Substitutions in a nanobody against cytochrome c

The target is cytochrome c from Pseudomonadota: MPCSPIRLALTAAAMLLASTASLLAGDEQLDRGKYLVGISGCNDCHTPGYFMGKPDATRYLGGSEVGFEIPGLGVFHGPNLTPDAETGLGNWTPAQIVTALQTGRRPDGRELAPIMPWRAFANLTPSDATAIAAYVKSLPPVKNKVPGPFGPSQTPTSFVMKLIPPAK

The starting nanobody, numbered sequentially along the chain, is: QVQLVESGGGLVQAEGSLRLSCLVSGDGVFNFPIGWYRQAPGKQREFVARINWAGEAKYADSVRGRFTISKDNSKKTLYLQMGSLQPEDTAVYYCRLFGEDDYWGQGTQVTVSS

Structure prediction before any mutation:
């Protein structure tokens, strides 16, 4: 009889090798993080020049020059997300980035301003949240200290976006 | 404007060596994660190696120990030193930059003969 256990075992091994050979051997976590950052609009609030119609790609995710006024609280800028140790997230672990992204809680105990949509990001899967953290940690550091925060009685030195109530 | 231009491909005998280069043009982008991918005929494009701004490298299992990725920041050039080449390494090799946009070079052919 031509069908032996040895031939079947070799066929199964060959099929397993072909299966692994067909897998896309990419840097899947970095690719996923880049995609998620792109579609989530992080650039809008965290890259200089975005609200001026000329985003500065050389300072990608390096912190905004435009502040958001939150009535009663003050003016807050999108921080530098790059791994610069002094002005960005260089001293944050990936887990601390995930915690801030999904709960709004910073390592220093301060809560992120409500304009940062961490409540929506709480819906990210653990692997997707981790992919975002891995991607931002992989970026070149940008040394940029964003302005503020400015308290309600302080005069901002930056551009400010405000909600202006309707007349009457 | 970002452009990636690969060079250094060619025909080499098995167990031989080649060094690929990727020249990156464009201000302020060379520190983004950058790496090498390859595509053999009839196969999907696959990851080979990546290096980040801090010099940390990652390799595919199939090339670990035989290939070395490096970069020269002053020349804005990424390198792939390929040793112990085998016929299975035959592919078009592409340079890729993980910037705000995704940038690819045109590719360079590497052919390993037995």
């Amino acid at each position: 009889m031509p069908c032996s256990p040895i031939r079947l075992a070799l066929t199964a091994a060959a099929m397993l090798l072909a299966s692994t050979a067909s897998l896309l051997a990419g840097d899947e976590q970095l690719d996923r993080g880049k995609y998620l950052v792109g579609i989530s609009g992080c650039n809008d609030c965290h890259t200089p020049g975005y609200f001026m119609g000329k985003p500065d790609a050389t300072r990608y995710l390096g912190g905004s020059e435009v502040g958001f006024e939150i009535p009663g609280l003050g003016v807050f800028h999108g921080p530098n997300l790059t791994p610069d140790a002094e002005t960005g997230l260089g001293n944050w672990t990936p887990a601390q980035i995930v915690t801030a992204l999904q709960t709004g809680r910073r390592p220093d105990g301060r809560e992120l301003a409500p304009i940062m949509p961490w409540r929506a990001f709480a819906n990210l899967t653990p692997s997707d949240a981790t992919a975002i953290a891995a991607y931002v940690k992989s970026l070149p550091p940008v040394k940029n200290k964003v302005p503020g925060p400015f308290g309600p009685s302080q005069t901002p030195t930056s551009f400010v976006m405000k909600l202006i109530p309707p007349a009457k | 404007q970002v452009q990636l231009v690969e060079s250094g491909g060619g025909l080499v005998q098995a167990e031989g060596s080649l060094r690929l280069s990727c020249l990156v043009s464009g201000d302020g982008v060379f520190n983004f994660p950058i790496g090498w991918y390859r595509q053999a005929p009839g196969k999907q494009r696959e990851f080979v190696a990546r290096i980040n701004w801090a010099g940390e490298a990652k390799y595919a299992d199939s090339v670990r120990g035989r290939f070395t990725i490096s970069k020269d920041n002053s020349k804005k050039t990424l390198y792939l030193q390929m040793g112990s080449l085998q016929p299975e390494d035959t592919a078009v090799y592409y340079c890729r930059l993980f910037g705000e946009d995704d940038y690819w070079g045109q590719g360079t052919q590497v052919t390993v003969s037995s």

All structures and outcomes here are computed, so each verdict reflects a prediction about the interface and not a laboratory measurement.

Step 1 applies N31T+P33I+D102Y to the starting nanobody, and the combination is predicted to weaken binding. In the starting design, N31 and P33 of CDR1 rest against the target's P140 and S138, respectively, while D102 of CDR3 lies against the target's K34. The variant cannot be placed on the target reliably, so there are no new contacts to compare. Threonine and isoleucine both branch close to the backbone, which could reshape CDR1, and tyrosine removes a negative charge next to a lysine. Any of these could be responsible. The starting sequence remains the working design.

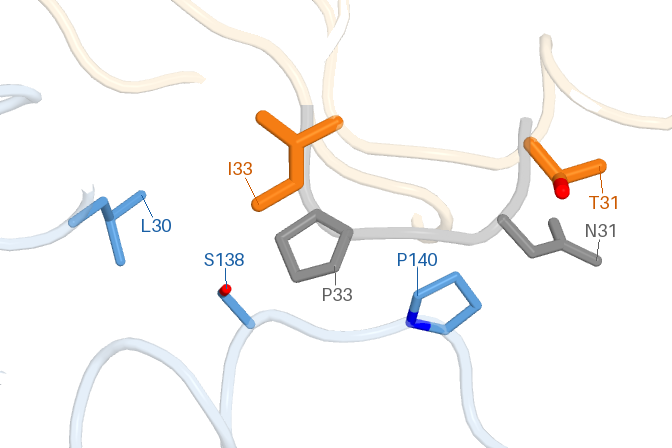
N31T and P33I near the target's L30, S138 and P140, with old side chains in gray, new ones in orange and target residues in blue. The close-ups each come from a single predicted structure, whose polar contacts are dashed; the text follows the consensus of the predictions, so the two can differ.

Step 2 tries P33L alone, with no appreciable change in predicted binding. The proline's contact with the target's S138 gives way to a glancing one between leucine and the target's L30. Elsewhere, the binder's F98 gains contact with the target's D31, and the binder's W53 loses its hydrogen bond to the backbone of the target's L139. The gains and losses may roughly cancel. Proline is apparently not essential here, although that does not show isoleucine was harmless in step 1. The working design keeps P33.

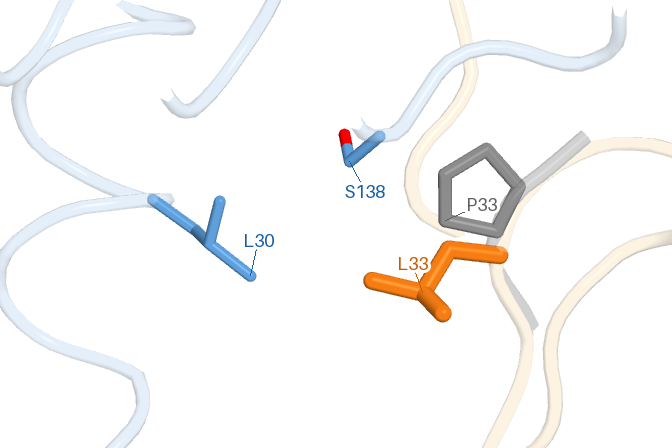
P33L shown with the target's L30 and S138.

Step 3 is F98I in CDR3, which is predicted to strengthen binding. Phenylalanine sits against the target's L30, and isoleucine keeps that contact while also meeting K34, a turn further along the same helix. The binder's W53 also settles against the target's L139. Lysine has a long hydrocarbon stem beneath its charged tip, so L30 and K34 together can offer a greasy patch, and a compact branched side chain plausibly fits it better than a flat ring. F98I goes into the working design.

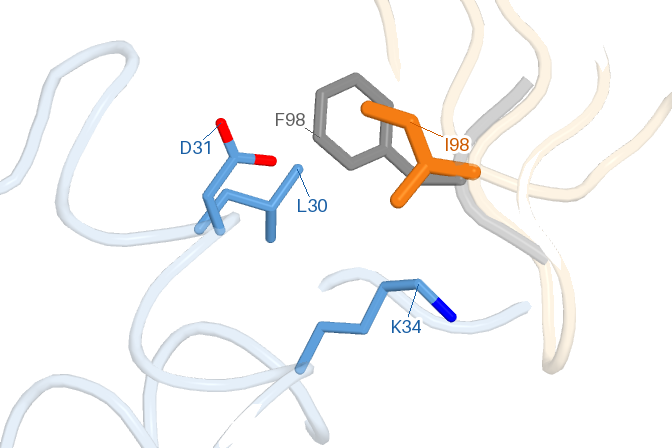
F98I beside the target's L30, D31 and K34.

Step 4 changes the next CDR3 residue with G99A, and the prediction is for stronger binding. In the working design, the glycine backbone hydrogen bonds to the target's K34 and Y135. Alanine keeps the bond to K34 and loses the one to Y135, so the contacts do not explain the gain. One possibility is that alanine, which allows fewer backbone conformations than glycine, helps hold the loop in a useful shape. G99A is carried forward.

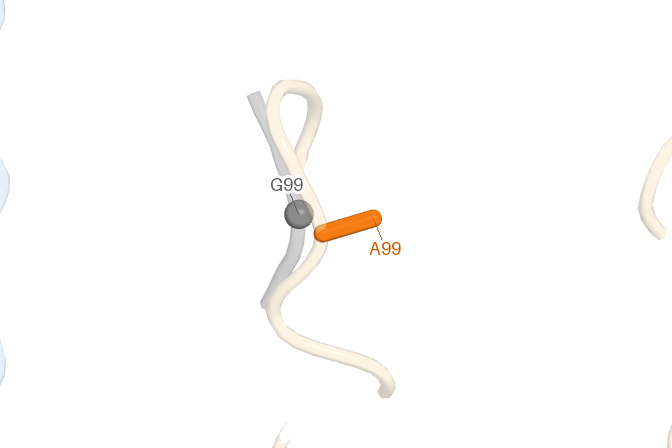
G99A in close-up, with no target residue near enough to be drawn.

Step 5 makes F32L in CDR1, and this is predicted to weaken binding sharply. The phenylalanine ring nestles among the target's Y60, L139 and P140, a hydrophobic cluster formed by loops that are far apart in sequence. With leucine, the prediction no longer settles on a dependable binding arrangement. Leucine is also hydrophobic, but it is shorter and lacks the flat face that suits tyrosine and proline rings, so size and shape probably matter here. F32 stays.

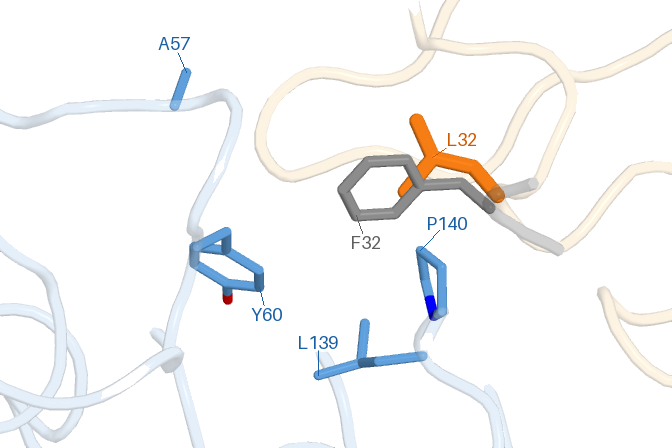
F32L with the target's A57, Y60, L139 and P140.

Step 6 combines R96N+A99D+D101E, all in CDR3, and predicted binding becomes much weaker. Before the change, R96 forms a salt bridge with the target's D31, the backbone of A99 hydrogen bonds to the target's K34, and D101 only grazes that lysine. Afterwards the complex is too uncertain for its contacts to be read. Asparagine cannot supply arginine's positive charge, and aspartate at 99 brings another negative charge into an already acidic loop. Both are plausible problems, but this variant cannot separate them from each other or from D101E. None of the substitutions is kept.

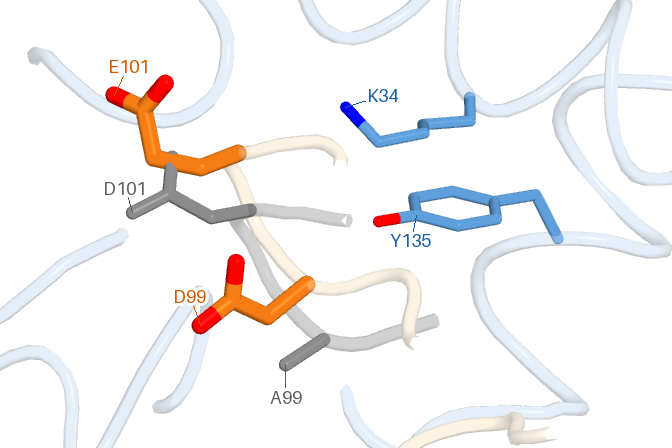
A99D and D101E near the target's K34 and Y135.

Step 7 tests R96P by itself, and it is predicted to weaken binding greatly. Again no trustworthy complex emerges. Proline cannot replace the arginine's salt bridge to the target's D31, but it also lacks a backbone NH and may distort the strand leading into CDR3. The result points to position 96 as important without distinguishing lost charge from a disturbed backbone. The working design retains R96.

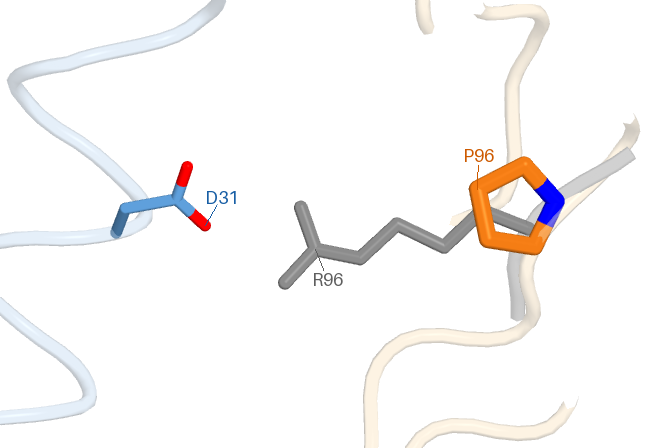
R96P beside the target's D31, with the variant laid onto the earlier design's pose.

Step 8, E100A in CDR3, leaves predicted binding about where it was. The glutamate hydrogen bonds to the target's N43, lies against its Y60, and uses its backbone to hydrogen bond to K34. Alanine gives up the N43 bond and preserves the rest. This suggests that the carboxylate adds little, perhaps because water can satisfy these polar groups about equally well, and that the useful part of the residue is at or near the backbone. With nothing gained, E100 remains.

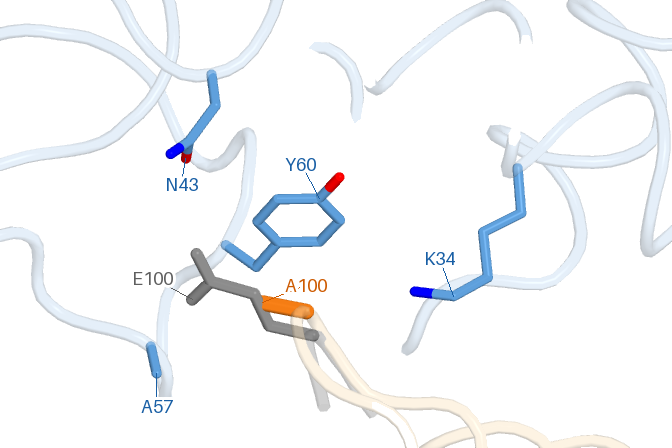
E100A among the target's K34, N43, A57 and Y60.

Step 9 introduces A54D in CDR2 and is predicted to strengthen binding by a large margin. Neither alanine nor aspartate makes a consistent contact with the target. The differences appear elsewhere, as the binder's N52 comes to rest against the target's S138 and the binder's I98 loses touch with the target's L30. These shifts do not readily account for so large a gain. Aspartate often stabilizes tight turns, so it may help position N52 and W53, but that is only an inference. A54D joins the working design.

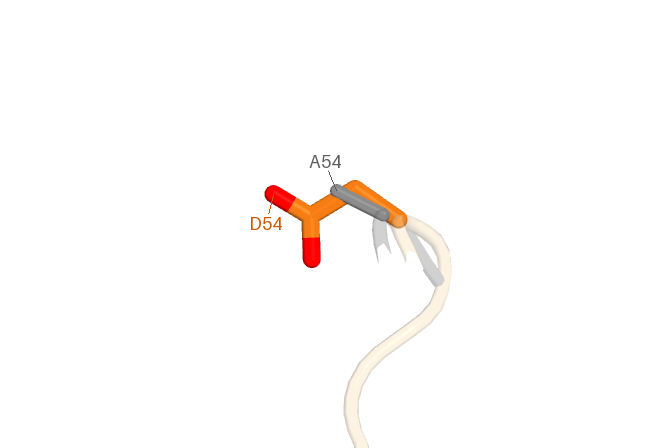
A54D in close-up, where no target residue lies close enough to be shown.

Step 10 is R50V in CDR2, and much weaker binding is predicted. The arginine forms a salt bridge with the target's D27 and lies along its L30, using both its charged tip and its hydrocarbon stem. Valine is short and neutral, and holds on to neither. The binder's K58 loses its own salt bridge to D27 as well. New contacts from the binder's P33 to L30 and from its framework residue Y37 to D27 do not make up the difference. The likely cost is the loss of charge pairing around D27, so R50 is retained.

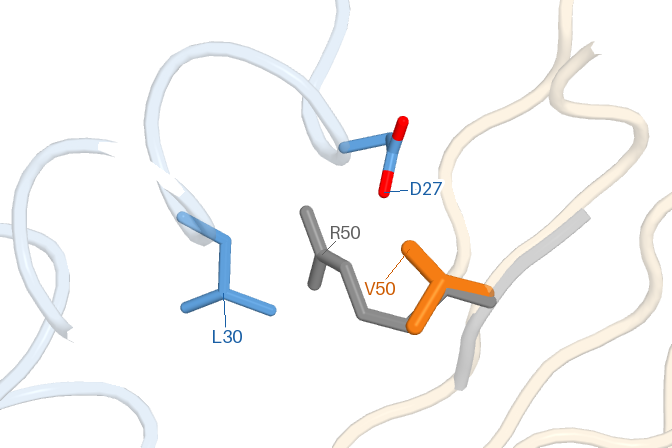
R50V with the target's D27 and L30.

Step 11 returns to F32L, now in a working design that includes A54D, and it is predicted to weaken binding severely. This time there is a complex to inspect: leucine still reaches the target's P140, but no longer Y60 or L139. CDR3 rearranges its contacts too. Its I98 trades the target's K34 for L30, its D102 forms a salt bridge with K34, and its R96 ends up near that same lysine, bringing like charges together. This supports the reading from step 5 that leucine cannot fill the ring's place. The substitution is again left out.

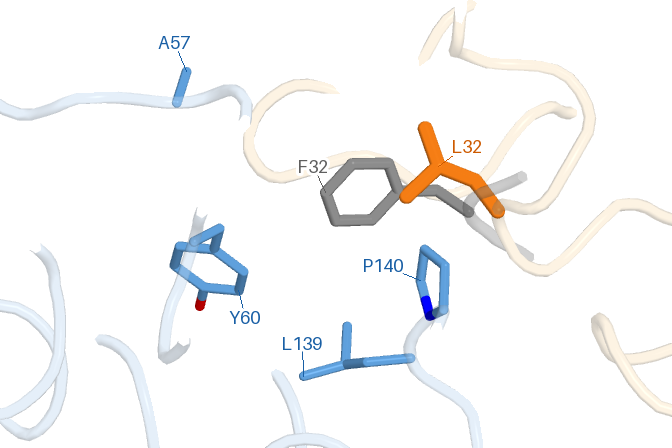
F32L in the design carrying A54D, shown with the target's A57, Y60, L139 and P140.

Step 12 makes V29L+A57T+D101I, one substitution in each CDR, and together they are predicted to strengthen binding. Valine at 29 has no lasting contact with the target, whereas the longer leucine reaches the target's A57 and T58. The binder's own position 57 stays clear of the target as either alanine or threonine, and position 101 only brushes the target's K34 as either aspartate or isoleucine. The binder's I98 also regains the target's L30. The added reach of leucine is an appealing explanation, but no variant isolates it, so the credit belongs to the set. All three enter the working design.

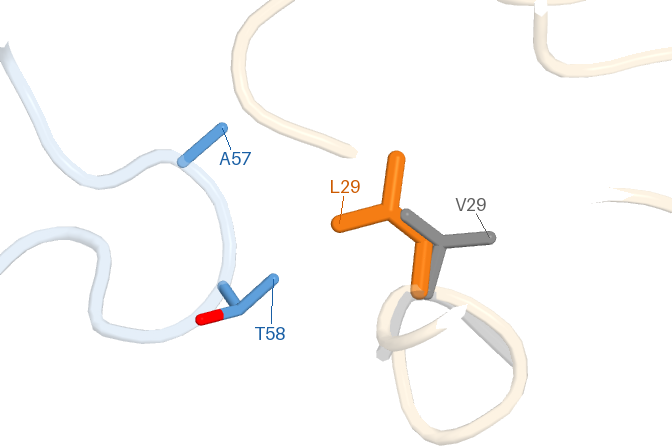
V29L next to the target's A57 and T58.

Step 13 tries R96Y, and predicted binding weakens steeply. The salt bridge to the target's D31 disappears, and tyrosine finds no stable contact in its place. In the same loop, I98 loses the target's L30, and the backbone hydrogen bond of A99 switches from the target's K34 to Y135, while the binder's P33 picks up L30. Tyrosine does not restrict the backbone as proline does, so this result makes a better case that the charge pair itself matters. Asparagine, proline and tyrosine all lack that charge. R96 stays in place.

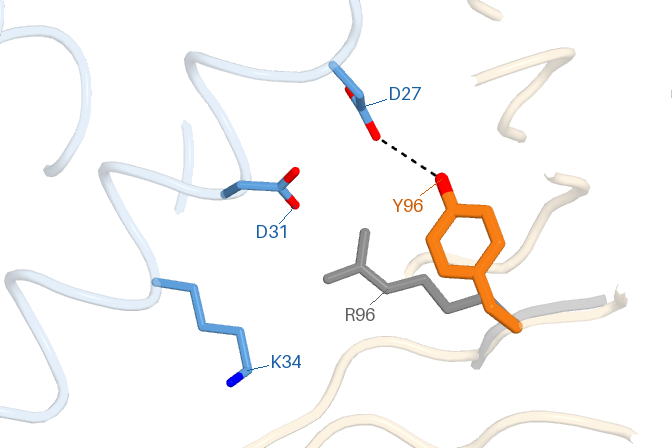
R96Y near the target's D27, D31 and K34.

Step 14 makes the conservative substitution R50K, which is predicted to weaken binding substantially. Lysine keeps the contact with the target's L30 but does not reproduce arginine's contact or salt bridge with D27. In the framework, Y37 gains a hydrogen bond to D27 and F47 loses the target's G26. A positive charge is evidently not enough. Arginine reaches slightly further and ends in a flat group well suited to a carboxylate, which probably lets it engage D27 while lying along L30. The working design is unchanged.

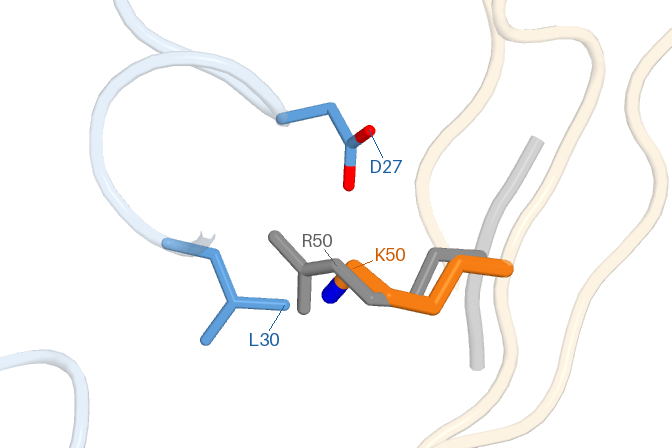
R50K alongside the target's D27 and L30.

Step 15 is R50Y, for which the prediction is far weaker binding. Tyrosine is large enough to touch both D27 and L30 of the target, but it cannot form the salt bridge, and the binder's A99 also loses its backbone hydrogen bond to the target's K34. Valine, lysine and tyrosine differ widely in size and charge, yet each lacks the salt bridge from position 50 to D27, making that the most likely common cause. Arginine is kept.

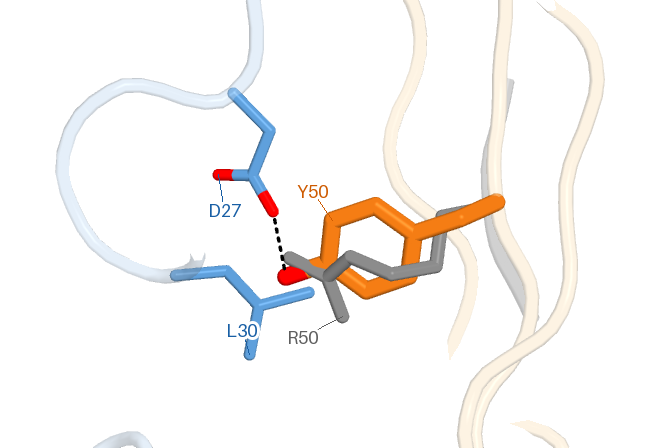
R50Y facing the target's D27 and L30.

The best design overall is the one from step 12, which carries V29L+A54D+A57T+F98I+G99A+D101I. It is predicted to bind much more strongly than the starting nanobody, and its interface is modelled with confidence.

Its sequence is: QVQLVESGGGLVQAEGSLRLSCLVSGDGLFNFPIGWYRQAPGKQREFVARINWDGETKYADSVRGRFTISKDNSKKTLYLQMGSLQPEDTAVYYCRLIAEIDYWGQGTQVTVSS

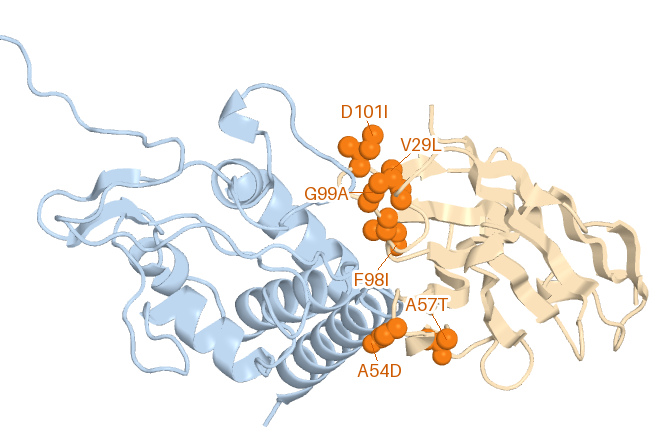
The whole final complex, with the target in pale blue, the binder in pale orange and the side chains that differ from the start as orange spheres.

Against this target, the predictions favor a binder that pairs with the acidic residues D27 and D31 and covers the hydrophobic surfaces nearby. That means arginine at binder position 50 for D27 and L30, arginine at 96 for D31, and phenylalanine at 32 for Y60, L139 and P140. The binder's W53 also covers the target's P83 and the stretch from S138 to P141, with hydrogen bonds to the backbone of K137 and L139, while its F47 and K58 meet the target's G26 and D27. Those binder residues are never varied, so their importance is inferred from contacts alone.

In CDR3, the predictions prefer isoleucine to phenylalanine at 98, against the target's L30 and K34, and alanine to glycine at 99, with the backbone at 99 and 100 bonding to K34. They also favor aspartate at 54, apparently through an indirect effect, and L29, T57 and I101 as a group. Leucine at 33 and alanine at 100 are tolerated but bring no gain. The changes to avoid are replacing the ring at 32 with a smaller aliphatic side chain, removing the charge at 96, and giving up arginine at 50, even for lysine.